Designing a minibinder for a Streptomyces carbohydrate kinase family protein

The target is a carbohydrate kinase family protein from Streptomyces lunaelactis, possibly one domain of it: MTTRHGERPDRAAACLDPLAALRTPADPPCDVYLTGNVFLDIIFTGLDSAPVRGTESWARGMGSSPGGVANMATALARLGLRTSLAAAFGDDHYGEYCWDALEQGEGIDLSLSRTVPGWHSSVTVSMAYEGERTMVSHGHEAPAPATDTVPG

The starting design is a 66-residue minibinder: MEVEEEREGNTLTTYVKKDGEVLAELVIRRRRIRKVRTYDSEKLRRHPDEVARIVLRILMEALRSQ

Computed backbone of the complex, before any changes:
């Protein structure tokens, strides 16, 4: 029993595809193939005061999202490009969060990515105040560079 | 932002730069292999949407010239 009610007219799909008039049957499955490092970004906003050593500032807002190369992958996917990302992900809760956010949340193809056993996710904490950002990052060198070539 | 192009045969390599720093490198070949390498930088973190729009424009131009 199959129900078809998830998609509307093909015209709507074509309007969302910036490459619709340019595609050929010989094109690769994805429009863009990215490689790079993925971070978990934790972003504090609305700080009640500038960060000062030895004190605590309170942020009225906090967000989190996959960062590093993931910022570019997300931006490209949101422009309607079929986006593939080849990156290493930590085998921790942060890596699981980033994987799900990119794949399920943004529709990014992670088939060339891997979760690396025993490898911890990289993290950046960002604090925005008066148009400036202070960031603290931690991470480990990835076990191996992602391949730049995708078999056809 | 600045865009620098290098063309060799069927391969177009494009660099997206800001203030002398390369934020992204694109490799485009005859519609079959497309690579975008991004560099971990604060400038890219500040301008991902702008860089993405530039990448899209470059890809469309390359495909139109086919």
């Amino acid at each position: 029993m199959t129900t078809r009610h998830g998609e509307r007219p093909d015209r709507a799909a074509a309007c969302l595809d910036p490459l619709a008039a340019l595609r050929t049957p010989a094109d690769p499955p994805c429009d863009v193939y990215l490689t790079g490092n993925v971070f978990l970004d934790i972003i504090f906003t609305g700080l009640d005061s500038a960060p000062v050593r030895g004190t605590e500032s309170w942020a009225r807002g906090m967000g989190s999202s996959p960062g590093g190369v993931a910022n570019m992958a997300t931006a490209l996917a949101r422009l309607g490009l079929r986006t593939s990302l080849a990156a290493a992900f930590g085998d921790d809760h942060y890596g699981e969060y980033c994987w799900d956010a990119l794949e399920q949340g943004e529709g990014i193809d992670l088939s060339l990515s891997r979760t690396v056993p025993g490898w911890h996710s990289s993290v950046t904490v960002s604090m925005a105040y008066e148009g400036e950002r202070t960031m603290v990052s931690h991470g480990h060198e990835a076990p191996a560079p992602a391949t730049d070539t995708v078999p056809g | 932002m600045e865009v620098e192009e290098e063309r060799e045969g069927n391969t177009l390599t494009t660099y997206v730069k800001k203030d002398g720093e390369v934020l992204a490198e694109l490799v485009i070949r005859r519609r079959r292999i497309r690579k975008v390498r991004t560099y971990d930088s604060e400038k890219l973190r500040r301008h991902p949407d702008e860089v993405a729009r530039i990448v899209l424009r470059i890809l469309m131009e390359a495909l139109r010239s086919q």

The binder's helix lies across a largely hydrophobic surface that includes target L22, M72, A75, L76 and L79. Its fourth strand pairs backbone to backbone with target Y33. From a nearby loop, binder R31 forms a salt bridge with target D27 and a hydrogen bond to the backbone of target L22.

All structures here are modelled, so every effect on binding is a prediction, not a measurement. Each trial edits the working design, the best so far. Residues belong to the binder unless marked as the target's.

Trial 1 makes L44→E and L56→D in the helix. L44 grazes target M72, and L56 nestles among target P18, L79 and L81. Should we expect the variant to keep, gain or lose binding?

Result: It is likely to lose a great deal. The modelling finds no reliable bound arrangement. Burying aspartate among hydrophobic residues is a plausible cause, though neither edit is tested alone.

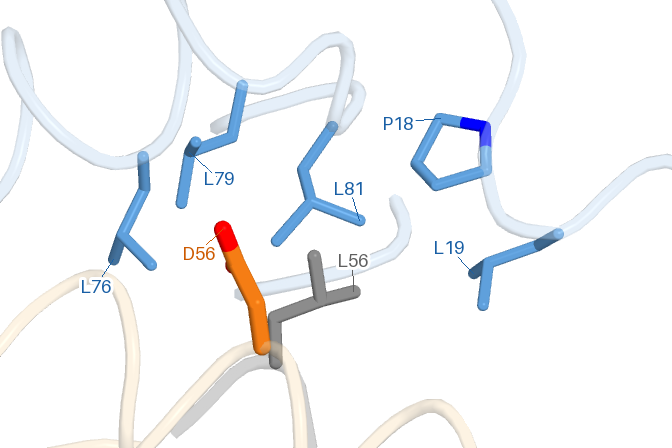
L56→D laid onto the earlier pose, with the old side chain gray, the new one orange, and target P18, L19, L76, L79 and L81 blue. Dashes in these pictures mark polar contacts in a single prediction; only those that persist from model to model count as bonds in the text.

Trial 2 makes R32→L and R34→H in the fourth strand, where the arginines brush target P28 and Y33, respectively. Is this a tighter or a looser binder than the working design?

Result: Looser, by prediction. L32 still brushes target P28, and H34 rests against target D31. Removing positive charge near the acidic target D27 and D31 may be the cost.

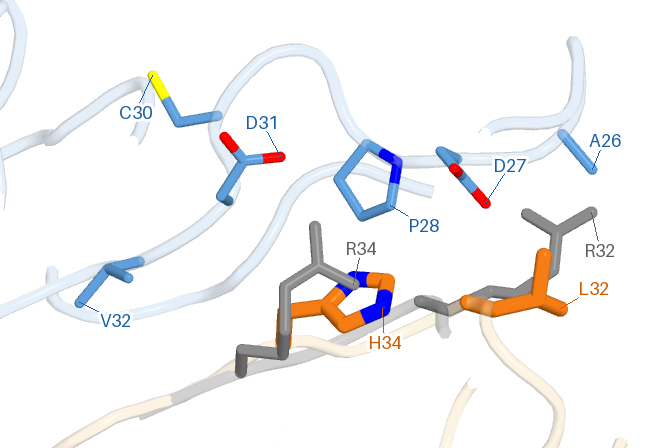
R32→L and R34→H beside target D27, P28 and D31.

Trial 3 pairs D40→V, at a loop position with no lasting contact, with R64→Y, where the helix meets target L22. Which describes the variant better, stronger or weaker?

Result: A much weaker binder is predicted. The binder shifts, V40 meets target N37, and Y64 skims target P18. R32 takes over the salt bridge to target D27, but R31 loses its hydrogen bond and A52 leaves target A75. Either edit could drive this apparently poorer fit.

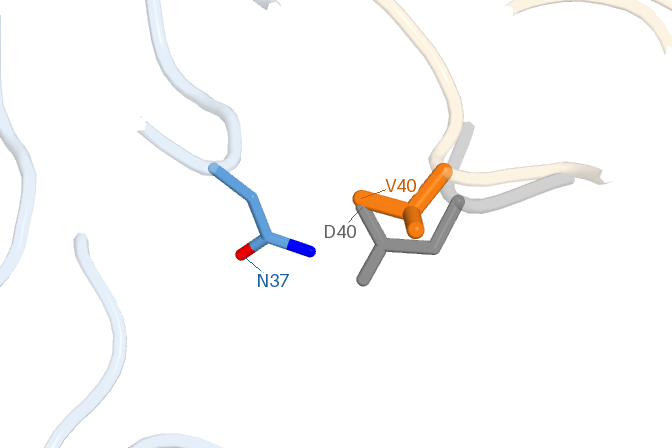
D40→V near target N37, with the old binder laid onto the new pose.

Trial 4 makes L63→V and R64→Q near the helix's end. Both original residues touch target L22, and L63 also reaches target L19. Do these edits damage the interface?

Result: Yes, predicted binding suffers. Both replacements still touch target L22, but V63 falls short of target L19, M60 leaves target L22, and R31 loses its polar links. This end of the interface probably loosens, despite new contacts elsewhere.

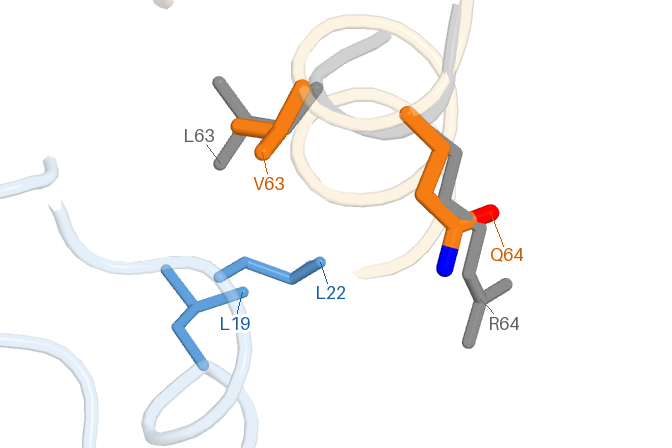
L63→V and R64→Q with target L19 and L22.

Trial 5 makes I33→K at a strand position with no consistent target partner. What would you predict for complex formation?

Result: It is predicted to be favoured, and K33 enters the working design. K33 lies against target G152, while R34 gains salt bridges to target D27 and D31. These gains seem to outweigh a new, potentially repulsive approach of R46 to target R133.

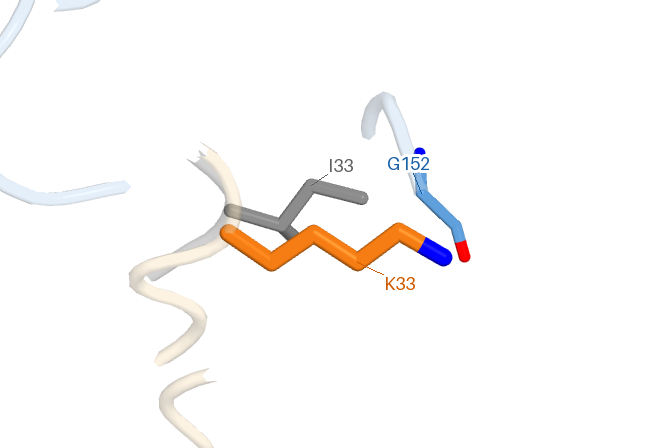
I33→K with target G152.

Trial 6 makes R34→M. The arginine bridges to target D27 and D31, touches target P28, and pairs its backbone with target Y33. Is binding expected to hold, rise or fall?

Result: It is expected to fall. In a shifted pose, M34 makes backbone hydrogen bonds with target D31 and Y33 and touches target V32. Methionine cannot form salt bridges, and R31 loses its own, which probably explains the decline.

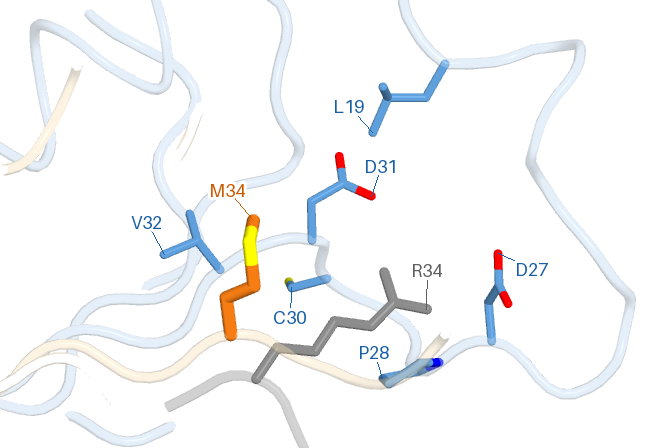
R34→M among target D27, P28, D31 and V32.

Trial 7 makes K35→H, where the strand's lysine leans on target V150. Does the variant bind more tightly or more loosely than the working design?

Result: More tightly, in the model, and H35 is carried forward. It keeps target V150 and adds packing and a hydrogen bond with target T35, while R34 gains a hydrogen bond to the backbone of target D31. A compact polar ring may suit this spot better than a flexible lysine.

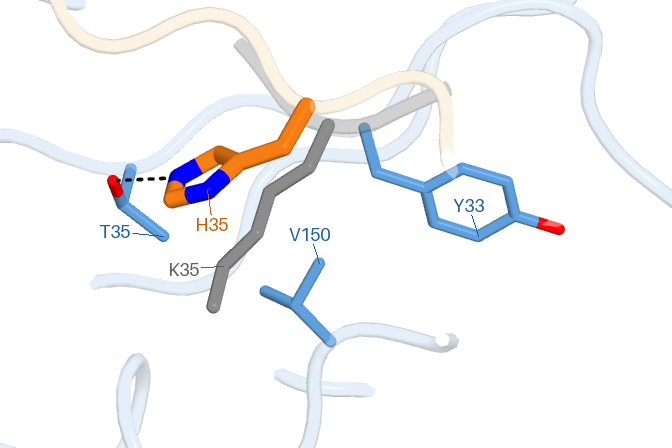
K35→H with target Y33, T35 and V150.

Trial 8 makes R34→M with H35 now alongside. Here R34 bridges to target D27, touches target P28, and hydrogen-bonds to the backbones of target D31 and Y33. Is the variant stronger or weaker?

Result: Far weaker, as computed. M34 keeps only the backbone pairing with target Y33, and R32 takes over R31's polar links. The arginine side chain appears to supply a hold that backbone pairing cannot replace.

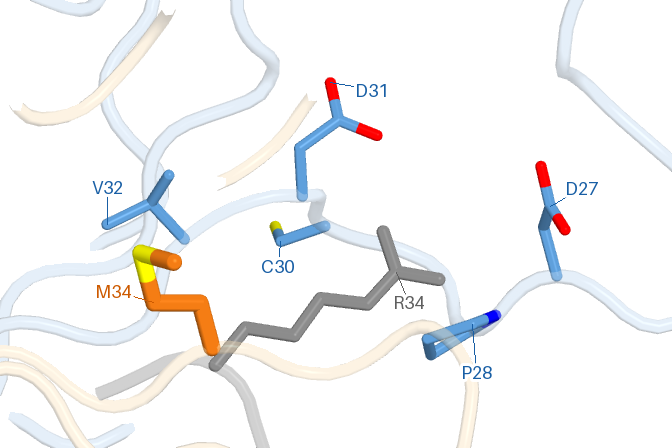
R34→M beside target D27, P28 and D31.

Trial 9 makes D49→E and L59→A in the helix. D49 grazes target A75, and L59 lightly touches target L19 and D31. Does the pair harm the interface?

Result: Yes, binding is predicted to suffer greatly. E49 still grazes target A75, but A59 has no lasting contact, and R34 lets go of target D27 and P28. Leucine may support its neighbours more than its light contacts suggest, although the edits cannot be separated.

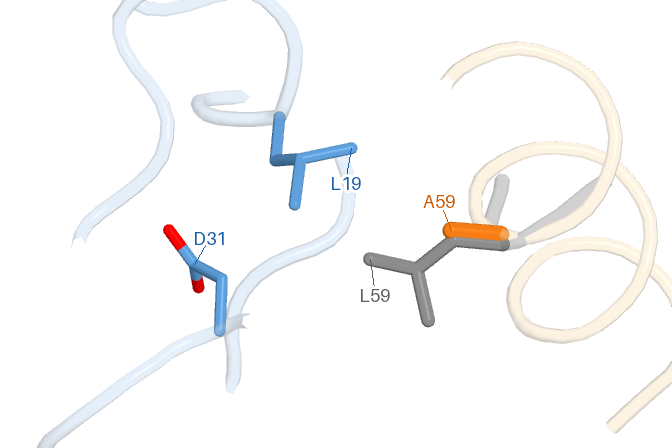
L59→A with target L19 and D31.

Trial 10 makes R57→E at a helix position without a steady target partner. How should complex formation respond?

Result: It is predicted to be strongly disfavoured, and no trustworthy pose emerges. Direct contacts do not explain this. The charge reversal might disturb the binder itself or its longer-range attraction to the target.

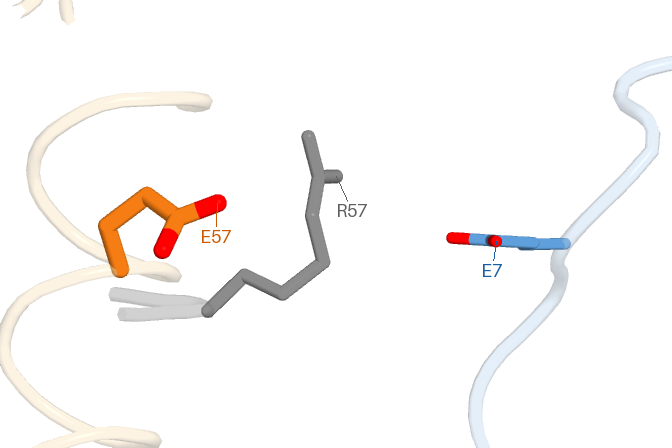
R57→E laid onto the earlier pose, with target E7.

Trial 11 makes D40→E and P48→I. In the loop, D40 now hydrogen-bonds to target N37 and touches target F39; in the helix, P48 meets target N71. Will the variant keep, gain or lose binding?

Result: A gain is predicted, and both edits join the working design. E40 meets target G68, and I48 touches target N71 and M72. E42 gains a salt bridge to target R133, while H35 trades target T35 for the backbone of target P151. Isoleucine may offer more hydrophobic surface and a more regular helix than proline, but the credit belongs to the pair.

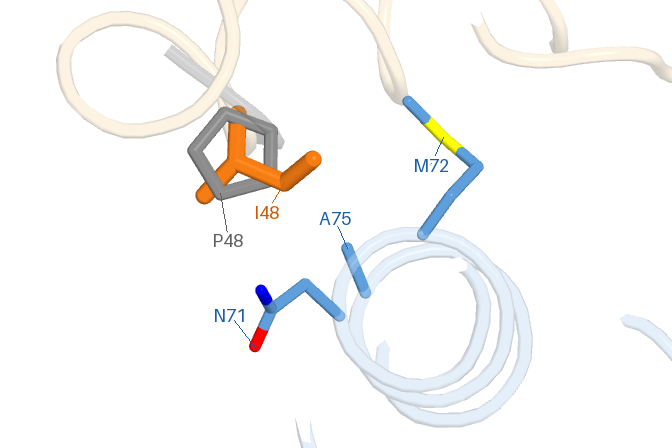
P48→I with target N71, M72 and A75.

Trial 12 makes A52→N, where the helix sits against target A75 and L76. Tighter or looser than the working design?

Result: Much looser, by prediction. The binder moves, N52 meets target M72 instead, and R31 and R34 lose their salt bridges to target D27. A larger, polar side chain probably cannot fit the snug space that alanine occupies.

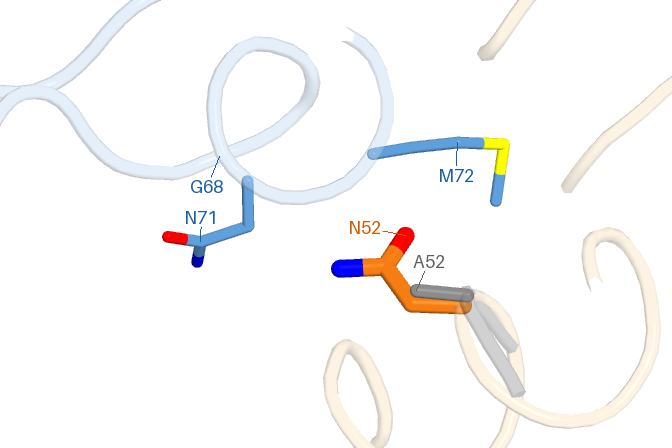
A52→N with target G68, N71 and M72, the old binder laid onto the new pose.

Trial 13 makes D49→A and R64→A in the helix. D49 skims target A75, and R64 rests on target L22. Do we get a stronger binder or a weaker one?

Result: A far weaker one is predicted, with no dependable placement on the target. Lost packing against target L22 could contribute, but so could the removal of D49.

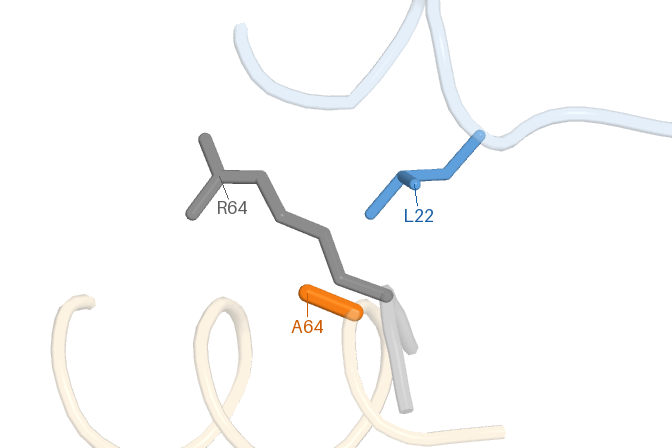
R64→A with target L22.

Trial 14 makes R34→E, replacing the strand arginine that bridges to target D27 and contacts target P28, D31 and Y33. Does this damage the interface?

Result: Yes, modelled binding suffers. E34 retains only the backbone pairing with target Y33, and R31 loses its polar links. As with methionine, the likely cause is the loss of arginine's grip on this acidic patch.

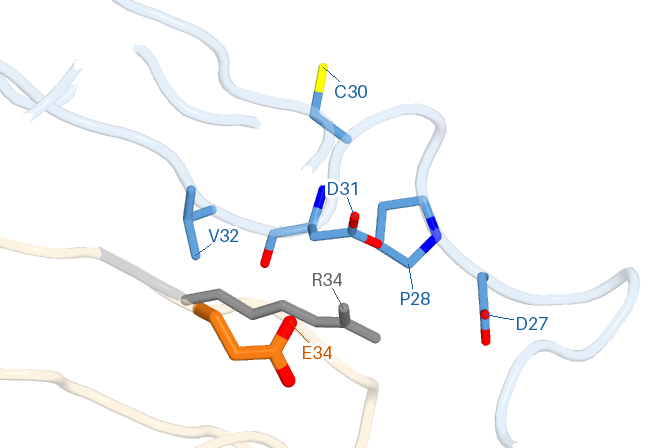
R34→E near target D27, P28 and D31.

Trial 15 makes R53→S, where the helix arginine lies against target L79. What happens to complex formation?

Result: It is predicted to be about unchanged, and the working design stays. Serine only grazes target L79, suggesting that close packing from this position adds little.

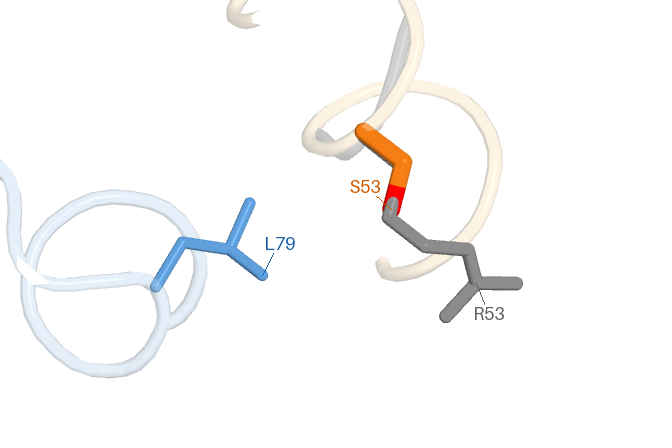
R53→S with target L79.

Trial 16 makes E42→A at the helix residue that forms a salt bridge with target R133. Is binding kept, gained or lost?

Result: It is expected to be roughly kept, and the edit is not adopted. A42 has no lasting target contact. The salt bridge may bring little net benefit, as often happens when water competes for the charges.

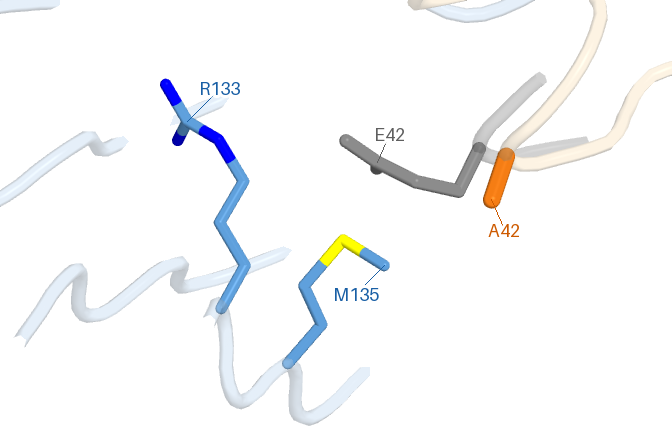
E42→A with target R133 and M135.

Trial 17 makes H35→Y in the strand and V55→M in the helix. H35 touches target V150 and hydrogen-bonds to the backbone of target P151, while V55 meets target L76. Is the variant tighter or looser?

Result: Neither; predicted affinity about matches the working design, which stands. Y35 lies against target Y33 and P151, and M55 only brushes target L76. New aromatic packing may offset the lost contacts, or both edits may be nearly neutral.

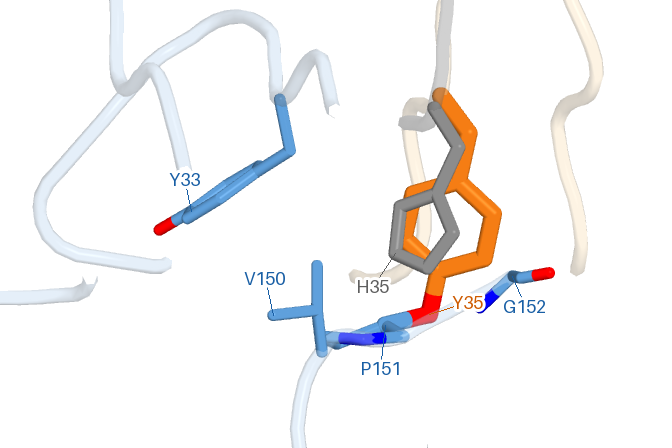
H35→Y with target Y33, V150, P151 and G152.

Trial 18 makes K33→H, where the strand's lysine rests against target G152. Would you call the variant stronger or weaker?

Result: Neither; it is computed to bind about equally, and K33 stays. H33 hydrogen-bonds to the backbone of target P151, while H35 gives up that partner and returns to target T35. The exchange appears to be an even one.

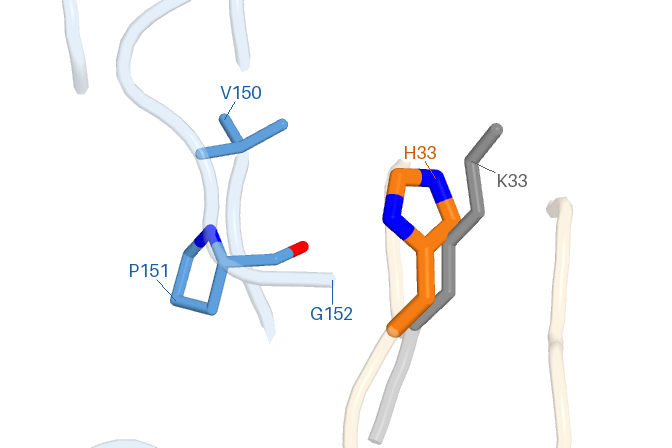
K33→H with target V150, P151 and G152.

Trial 19 makes R53→Y at the helix position touching target L79. Does the interface suffer?

Result: No, predicted binding holds, and the working design is unchanged. Tyrosine makes only glancing contact with target L79, and R34 loses its hydrogen bond to target D31. Since serine fares similarly, position 53 seems tolerant of both size and charge changes.

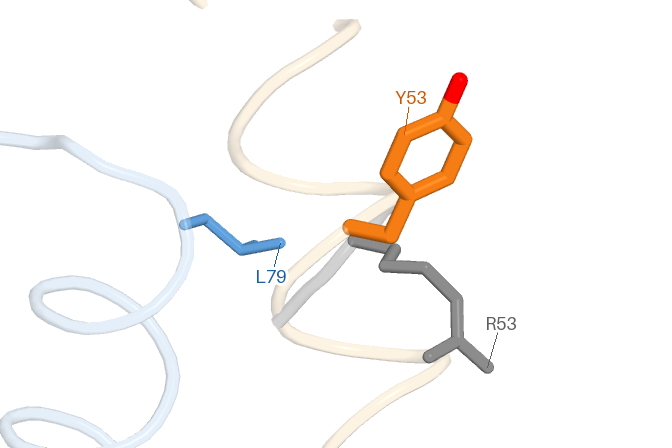
R53→Y with target L79.

The best design overall comes from trial 11 and carries I33→K, K35→H, D40→E and P48→I. It is predicted to bind far better than the start, with a confidently modelled interface.

Its sequence is: MEVEEEREGNTLTTYVKKDGEVLAELVIRRRRKRHVRTYESEKLRRHIDEVARIVLRILMEALRSQ

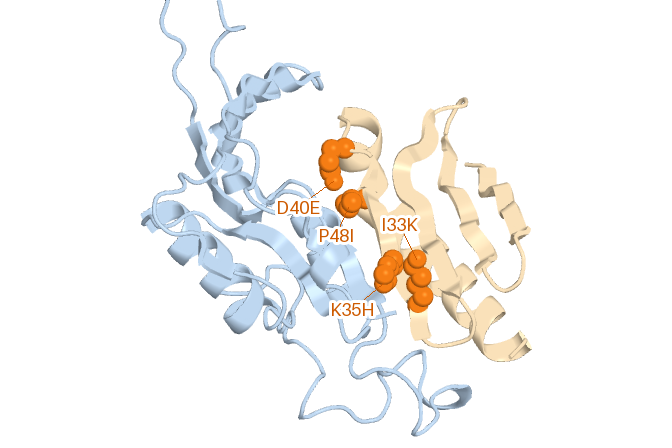
The final complex, with the target pale blue, the binder pale orange, and side chains that differ from the start as orange spheres.

What, then, does this target want? Along the helix, the predictions favour a hydrophobic face: I48 and V51 against target M72, a small A52 against target A75 and L76, L56 among target P18, L79 and L81, and M60 and L63 on target L22. The support for I48 comes only together with E40.

Along the strand and its preceding loop, they favour backbone pairing with target Y33 and arginines at 31 and 34 facing the acidic patch around target D27. Lysine or histidine suits position 33 near target P151 and G152. Histidine suits position 35, where tyrosine is also tolerated alongside M55. Positions 42 and 53 appear to leave room for change.

The predictions argue against replacing R34, putting asparagine at 52, or reversing the charge at 57. Paired edits also suggest, less specifically, avoiding acids at 44 and 56, shorter side chains at 59 and 63, and changes to D49 or R64.